The binder covers a surface of a DUF4265 domain-containing protein from Bacteroidota where loops bearing exposed phenylalanines meet several strands. Nonpolar side chains fill much of this patch, with acidic and hydroxyl-bearing residues alongside them.

Target sequence: MEKQEVKIWVYDKREKSTTTFYVEQLSENKFRMTDNDLFNCRLTKGTEFETRINNDGHHEIIKIIKESDFITRRFFLSPQYKESDYRVLGDELMNRGGFWQVDFGGIATVNIPKNFEFDVDQVMKELDLNLTEIID

Starting minibinder, 77 residues: SYRDRVLEYLKEVAFQVIEEDEELSEEDKEFLRKLVEEDGYEIFKELGIEDLENGEISVEGLKELFSKYLHKKVAEN

A model of the two together, with the target as the first chain:
């Protein structure tokens, strides 16, 4: 059976806001992240979570049921970087089963398979990517 | 926190939009600086920033979005 990406509305009680997620549906109330959430550092590609439906008909995350199988790192890009400045890194990550995304031209998220043999830090250095890692 | 670092980045972009604007008066820019500093998170919520999909908006696109919003706020003030 092919799994399908679905759009769900997720209410965040802390922020008192509802946002949309694009996720893989695993069961009626269980989902897997297909990309990385920019604002919630726990909701990374491959993370699985369970929801309940609230009174407004929106999902509320009640627990993380499986942590991601990726190692996830996040960086601020210098404002001067263009996509071409980091495309080689992104292409190499994708070729080796990783993933990368850039949000707002300034925040990069990389998902690294746990058995990854590619030295991300060395490649960034060789590409002259002066990135500040975002550590929570 | 991580979220706070992301919000700081977004505020910095908004401040750049204000400073680089060539049409706004200094009085309007001062109003907008206070607005961004004090209500930056609310601005990002009103713009739906948290709903934007990964990689679809460049820094230039983000600046245009902020510029439109900030000029609207000046007009409403």
């Amino acid at each position: 059976m092919e799994k399908q990406e679905v759009k769900i509305w997720v209410y965040d009680k802390r922020e008192k806001s509802t946002t949309t997620f694009y996720v893989e549906q695993l069961s009626e109330n269980k989902f897997r992240m297909t990309d990385n959430d920019l604002f919630n550092c726990r909701l990374t590609k491959g993370t699985e979570f369970e929801t309940r439906i609230n009174n407004d008909g929106h999902h509320e995350i009640i627990k993380i049921i499986k942590e991601s199988d990726f190692i996830t790192r996040r960086f601020f890009l210098s404002p001067q970087y263009k996509e071409s400045d980091y495309r080689v890194l992104g292409d190499e990550l994708m070729n080796r089963g990783g993933f990368w995304q850039v949000d707002f031209g300034g925040i990069a998220t990389v998902n690294i398979p746990k058995n990854f043999e590619f030295d991300v830090d060395q490649v960034m250095k060789e590409l002259d990517l002066n990135l500040t890692e975002i550590i929570d | 926190s991580y979220r706070d670092r992301v919000l700081e980045y977004l505020k910095e972009v908004a401040f750049q939009v204000i400073e680089e604007d060539e049409e706004l008066s200094e009085e309007d820019k001062e109003f907008l600086r206070k607005l961004v500093e004090e209500d930056g998170y609310e601005i990002f919520k009103e713009l739906g920033i948290e709903d934007l999909e990964n990689g679809e908006i460049s820094v230039e696109g983000l600046k245009e979005l902020f510029s439109k919003y900030l000029h609207k706020k000046v007009a409403e003030n």

All structures and binding effects here are computed, not measured, and may be mistaken. Each mutant is compared with the parent, the best design so far, and its replacements are carried forward only where stated.

Binder Val6, in helix 1, rests against target Leu38, Phe39 and Ile107. When valine 6 to lysine is introduced, predicted binding declines sharply. The mutant cannot be placed reliably on the target, probably because this nonpolar cluster cannot accommodate a buried charge.

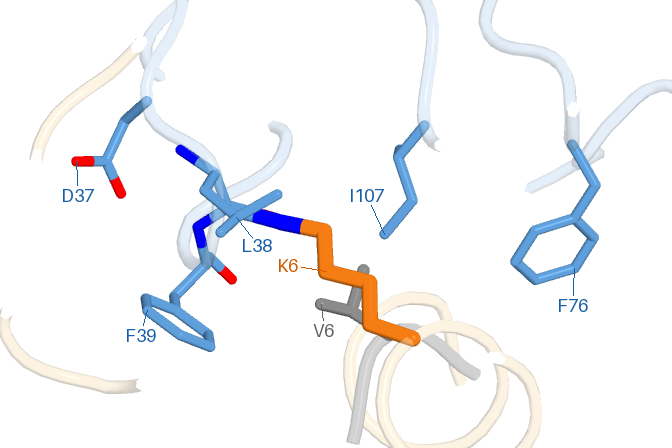
Valine 6 (gray, old) to lysine (orange, new), with target Leu38, Phe39 and Ile107 (blue). In every panel, a dashed line is a polar contact in that particular model; the discussion ignores those that don't recur across predictions.

The next mutant combines tyrosine 2 to serine, lysine 45 to phenylalanine and aspartate 51 to histidine. Binder Tyr2 (helix 1) hydrogen-bonds to target Leu38 and Arg74, Lys45 (helix 2) grazes target Glu15, and Asp51 (loop) hydrogen-bonds to target Thr20. Together, the replacements impair modelled binding. No dependable pose emerges; lost packing and hydrogen bonds are plausible causes, but no replacement can be singled out.

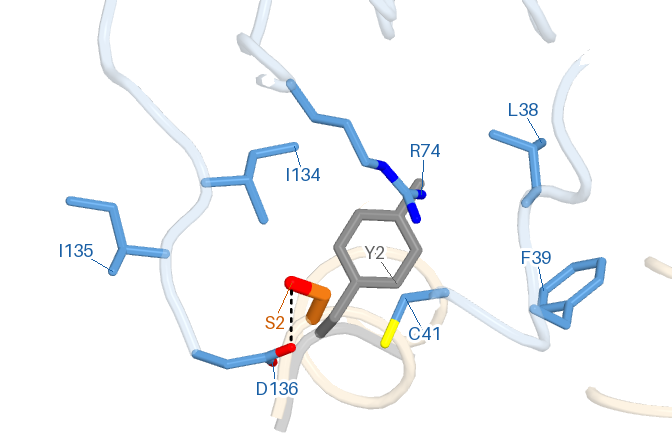
Tyrosine 2 to serine, with target Leu38, Phe39, Arg74 and Ile134.

Glycine 55 to glutamine alters a loop residue that only skims target Val102 and Asp103. The predicted effect is favorable, and this mutant becomes the parent. Gln55 lies against target Leu38 and Phe104 and hydrogen-bonds to both backbones, apparently bridging two target loops.

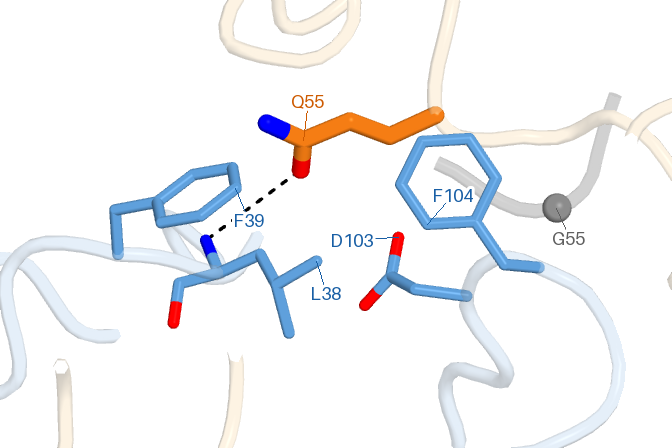
Glycine 55 to glutamine, with the old binder overlaid on the new pose beside target Leu38 and Phe104.

Binder Val59, in helix 3, shares a backbone hydrogen bond with target Phe104. When valine 59 to leucine is introduced, computed binding holds steady. Leu59 only brushes target Phe104 and Gly105, so its extra length seems to add little in this parent.

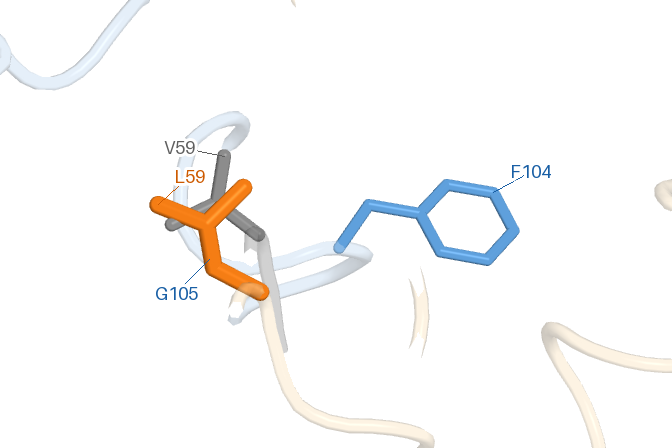
Valine 59 to leucine, with target Phe104 and Gly105.

Tyrosine 2 to methionine removes a ring seated among target Leu38, Phe39, Cys41, Arg74 and Ile134. Swapped into the parent, it scarcely alters predicted binding. Met2 keeps the last three neighbors and its backbone bonds to target Asp136, perhaps offsetting the lost hydroxyl.

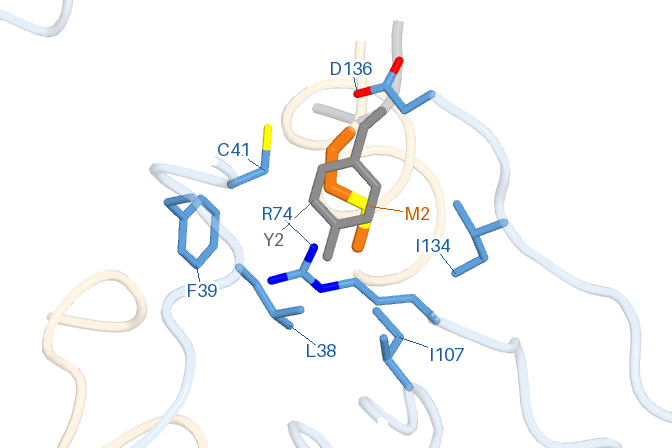
Tyrosine 2 to methionine, with target Cys41, Arg74, Ile134 and Asp136.

Tyrosine 2 to glutamine comes with arginine 5 to tyrosine and isoleucine 49 to leucine. Binder Arg5 touches target Phe76 and Ile134, while loop residue Ile49 touches target Phe39 and Phe104. The modelled effect is neutral. Gln2 still bonds to target Arg74, Tyr5 keeps the arginine's partners and Leu49 retains target Phe104, which probably preserves enough of the interface.

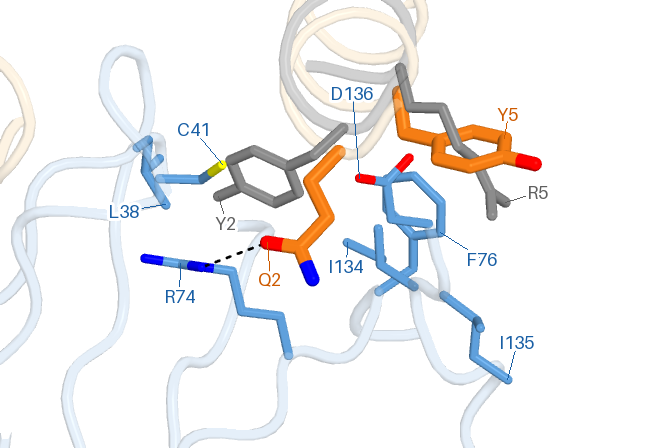
Tyrosine 2 to glutamine and arginine 5 to tyrosine, with target Arg74, Phe76 and Ile134.

Tyrosine 2 to methionine and isoleucine 49 to leucine now accompany glutamate 56 to lysine, at a loop position lacking a stable target partner. When all three are introduced, predicted binding improves, giving a new parent. Lys56 forms a salt bridge with target Asp35, and binder Val6 and Tyr9 gain contact with target Phe104. Charge matching and closer packing may both contribute.

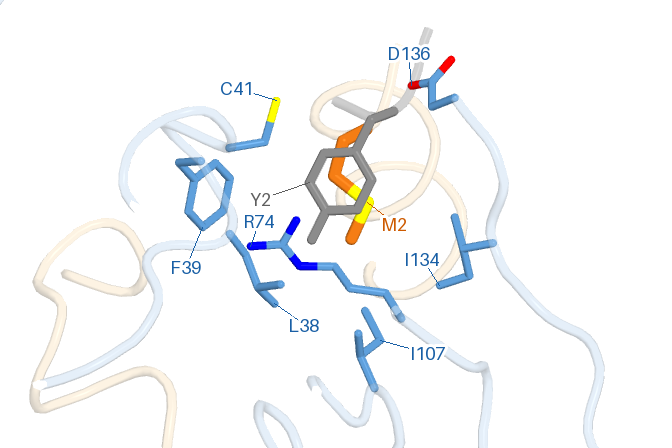
Tyrosine 2 to methionine, with target Cys41, Arg74 and Ile134.

Binder Glu50, in the loop, touches target Phe39 and sits near the similarly charged target Glu15. Swapping glutamate 50 to aspartate leaves computed binding about the same. Asp50 keeps the ring contact and avoids the like charge, but contacts lost by binder Arg3 and Glu53 may cancel any benefit.

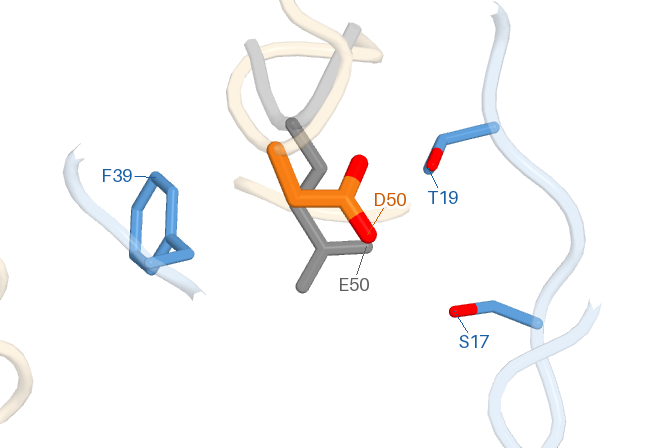
Glutamate 50 to aspartate, with target Ser17, Thr19 and Phe39.

Lysine 56 to methionine, isoleucine 57 to leucine and valine 59 to isoleucine alter residues that contact target Asp35, Phe104 and Gly105, respectively. Their predicted effect is neutral. The salt bridge and some packing disappear, but Leu57 retains the backbone bonds to target Phe104 and Gly105, which may hold the loop in place.

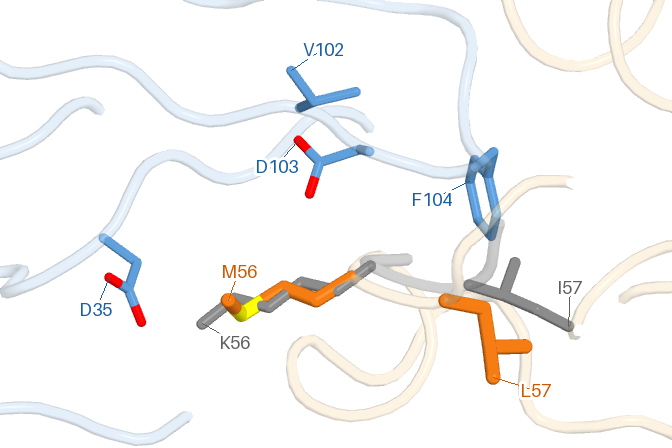
Isoleucine 57 to leucine and lysine 56 to methionine, with target Asp35 and Phe104.

When lysine 56 to methionine is introduced alone, replacing the partner of target Asp35, modelled binding holds steady. Met56 leans on target Gln101 instead. The salt bridge thus looks dispensable, and the earlier gain may owe more to removing glutamate or to the accompanying replacements.

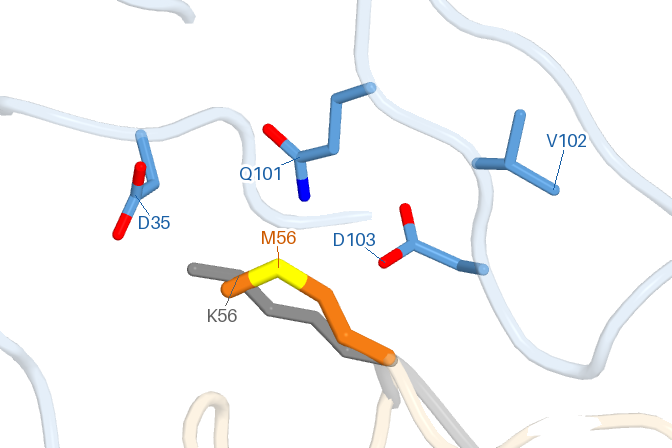
Lysine 56 to methionine, with target Asp35 and Gln101.

Valine 59 to leucine returns, with the valine now resting on target Gly105. Swapped into this parent, it boosts predicted binding and is kept. Leu59 touches the same glycine, while binder Leu7 gains contact with target Phe39. Subtle repacking is possible, but the local contacts do not explain why this parent responds differently.

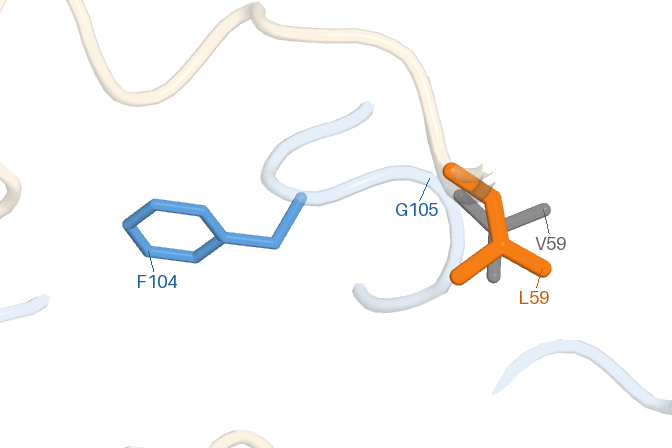
Valine 59 to leucine, beside target Phe104 and Gly105.

Binder Ile57 lies against target Phe104 and bonds to that loop's backbone. The computed effect of isoleucine 57 to arginine is detrimental. Arg57 keeps the backbone bonds but loses the ring contact, and binder Leu52 loses its bond to target Thr20. Leucine also lacked that ring contact in a tolerated mutant, so arginine's charge or length is the likelier problem.

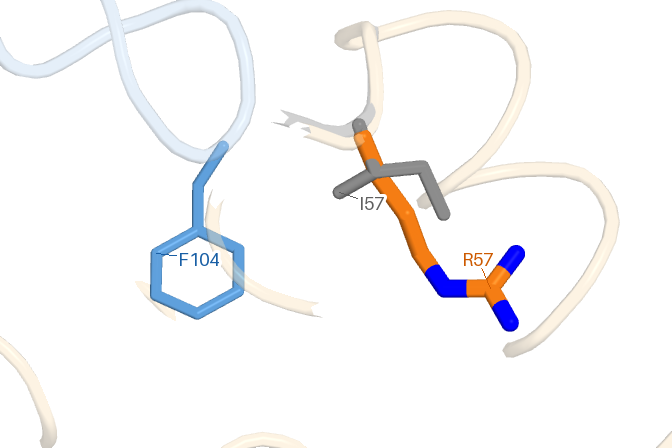
Isoleucine 57 to arginine, with target Phe104.

Binder Gln55 now hydrogen-bonds to target Asp37 and the Leu38 backbone. When glutamine 55 to histidine is introduced, predicted binding declines. His55 preserves the packing but makes neither bond, suggesting that a rigid ring cannot match the flexible amide's reach.

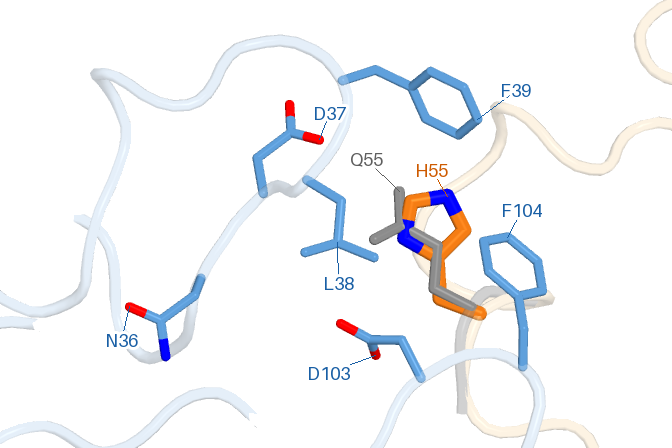
Glutamine 55 to histidine, with target Asp37, Leu38 and Phe104.

Leucine 7 to methionine, lysine 45 to threonine and leucine 62 to phenylalanine come together. Binder Leu7 touches target Phe39, Lys45 skims target Glu15, and Leu62 (helix 3) meets target Phe104. The combination severely impairs modelled binding. Met7 keeps its contact, but binder Phe62, Tyr9 and Ile57 no longer pack against target Phe104. Crowding at position 62 is one possible cause.

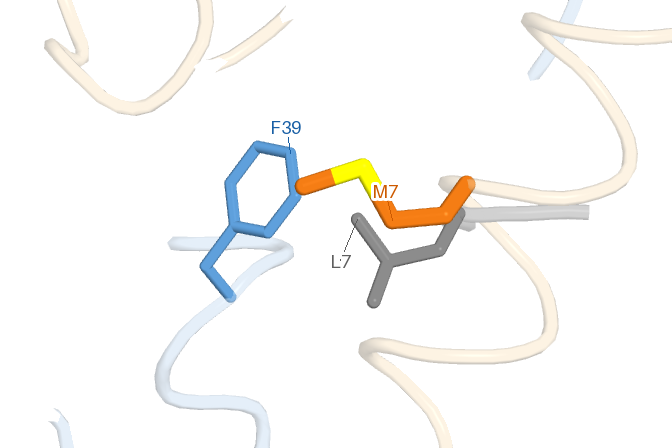
Leucine 7 to methionine, with target Phe39.

Leucine 62 to tyrosine changes only that neighbor of target Phe104. The predicted effect is strongly detrimental. Tyr62 makes no lasting target contact, and binder Val6 and Tyr9 also part from the phenylalanine ring. A bulky aromatic here probably distorts the binder's pocket, which would fit the preceding mutant too.

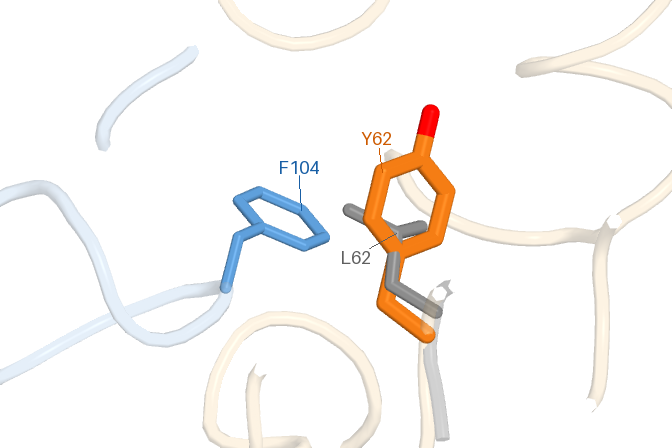
Leucine 62 to tyrosine, with target Phe104.

Binder Leu7, in helix 1, sits against target Phe39. When leucine 7 to tyrosine is introduced, computed binding improves, and the mutant becomes the parent. Tyr7 has the same partner, so the gain may reflect better packing between aromatic rings.

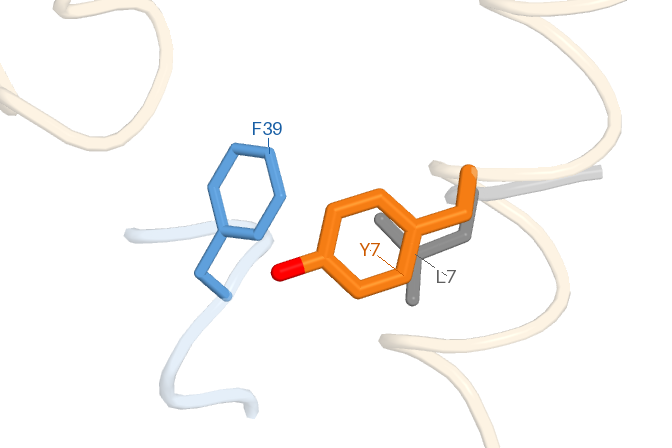
Leucine 7 to tyrosine, with target Phe39.

Binder Asp51 hydrogen-bonds to the side chain and backbone of target Thr20. Swapped into the parent, aspartate 51 to threonine impairs predicted binding. Thr51 merely touches target Thr19, and binder Leu52 loses its backbone bond to target Thr20. The carboxylate probably fastens the loop to this strand.

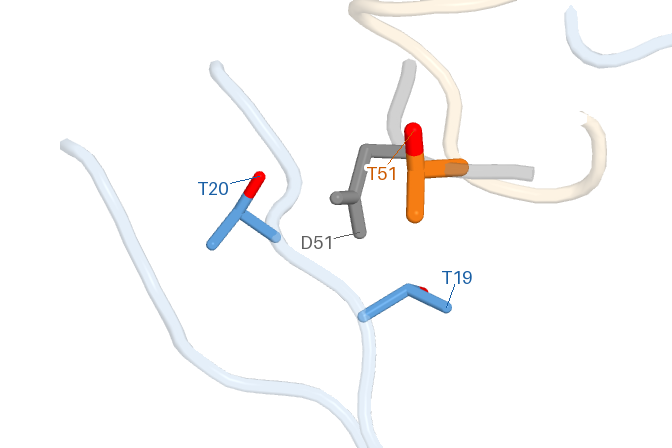
Aspartate 51 to threonine, with target Thr19 and Thr20.

Arginine 3 to tyrosine is combined with leucine 52 to arginine and leucine 59 to threonine. Binder Arg3 pairs with target Glu15, Leu52 touches target Phe21 and Asp37, and Leu59 touches target Gly105. The modelled effect is neutral. Arg52 forms salt bridges with target Asp35 and Asp37, while Tyr3 and Thr59 hydrogen-bond to target Glu15 and Gly105. Losing the Arg3 salt bridge and some packing elsewhere may offset these gains.

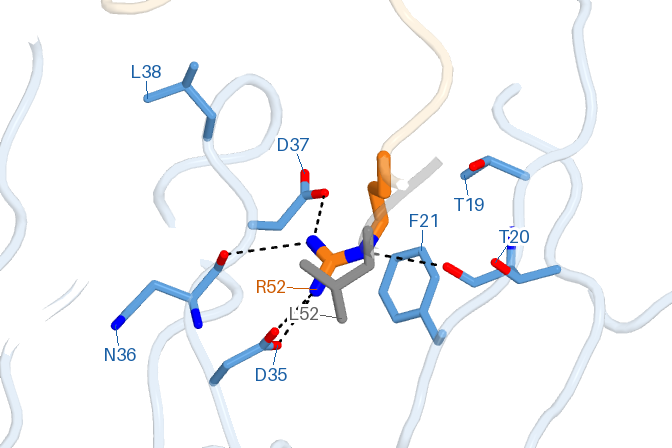
Leucine 52 to arginine, with target Phe21, Asp35 and Asp37.

The best design of the series carries Met2, Tyr7, Leu49, Gln55, Lys56 and Leu59. Its interface is modelled with confidence, and it is predicted to bind far better than the start.

Final sequence: SMRDRVYEYLKEVAFQVIEEDEELSEEDKEFLRKLVEEDGYEIFKELGLEDLENQKISLEGLKELFSKYLHKKVAEN

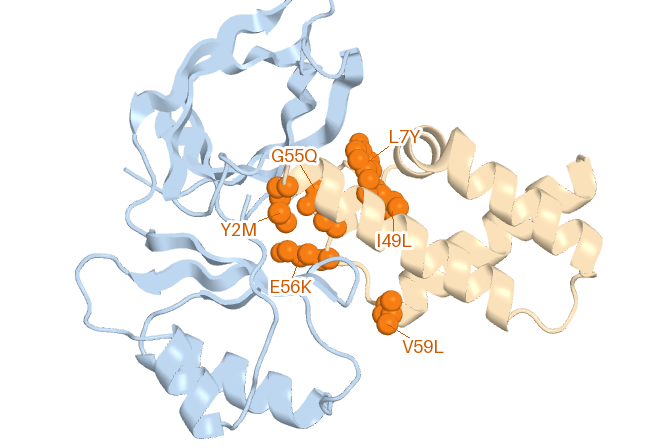
The final complex, with the target pale blue, the binder pale orange and side chains that differ from the start as orange spheres.

The predictions favor a binder that encloses target Phe104 and Phe39. Binder Val6, Tyr9, Leu10, Leu49, Ile57 and Leu62 form a largely nonpolar pocket for the former, while tyrosine at position 7 suits the latter. Leucine at 59 helps in some backgrounds. The binder loop does best with well-placed hydrogen bonds, from glutamine at 55 to target Asp37 and Leu38, and from aspartate at 51 to target Thr20. Binder position 2 accepts tyrosine or methionine, and position 56 lysine or methionine; added salt bridges bring no assured gain. The replacements to avoid are lysine at 6 and an aromatic ring at 62, followed by arginine at 57, histidine at 55 and threonine at 51.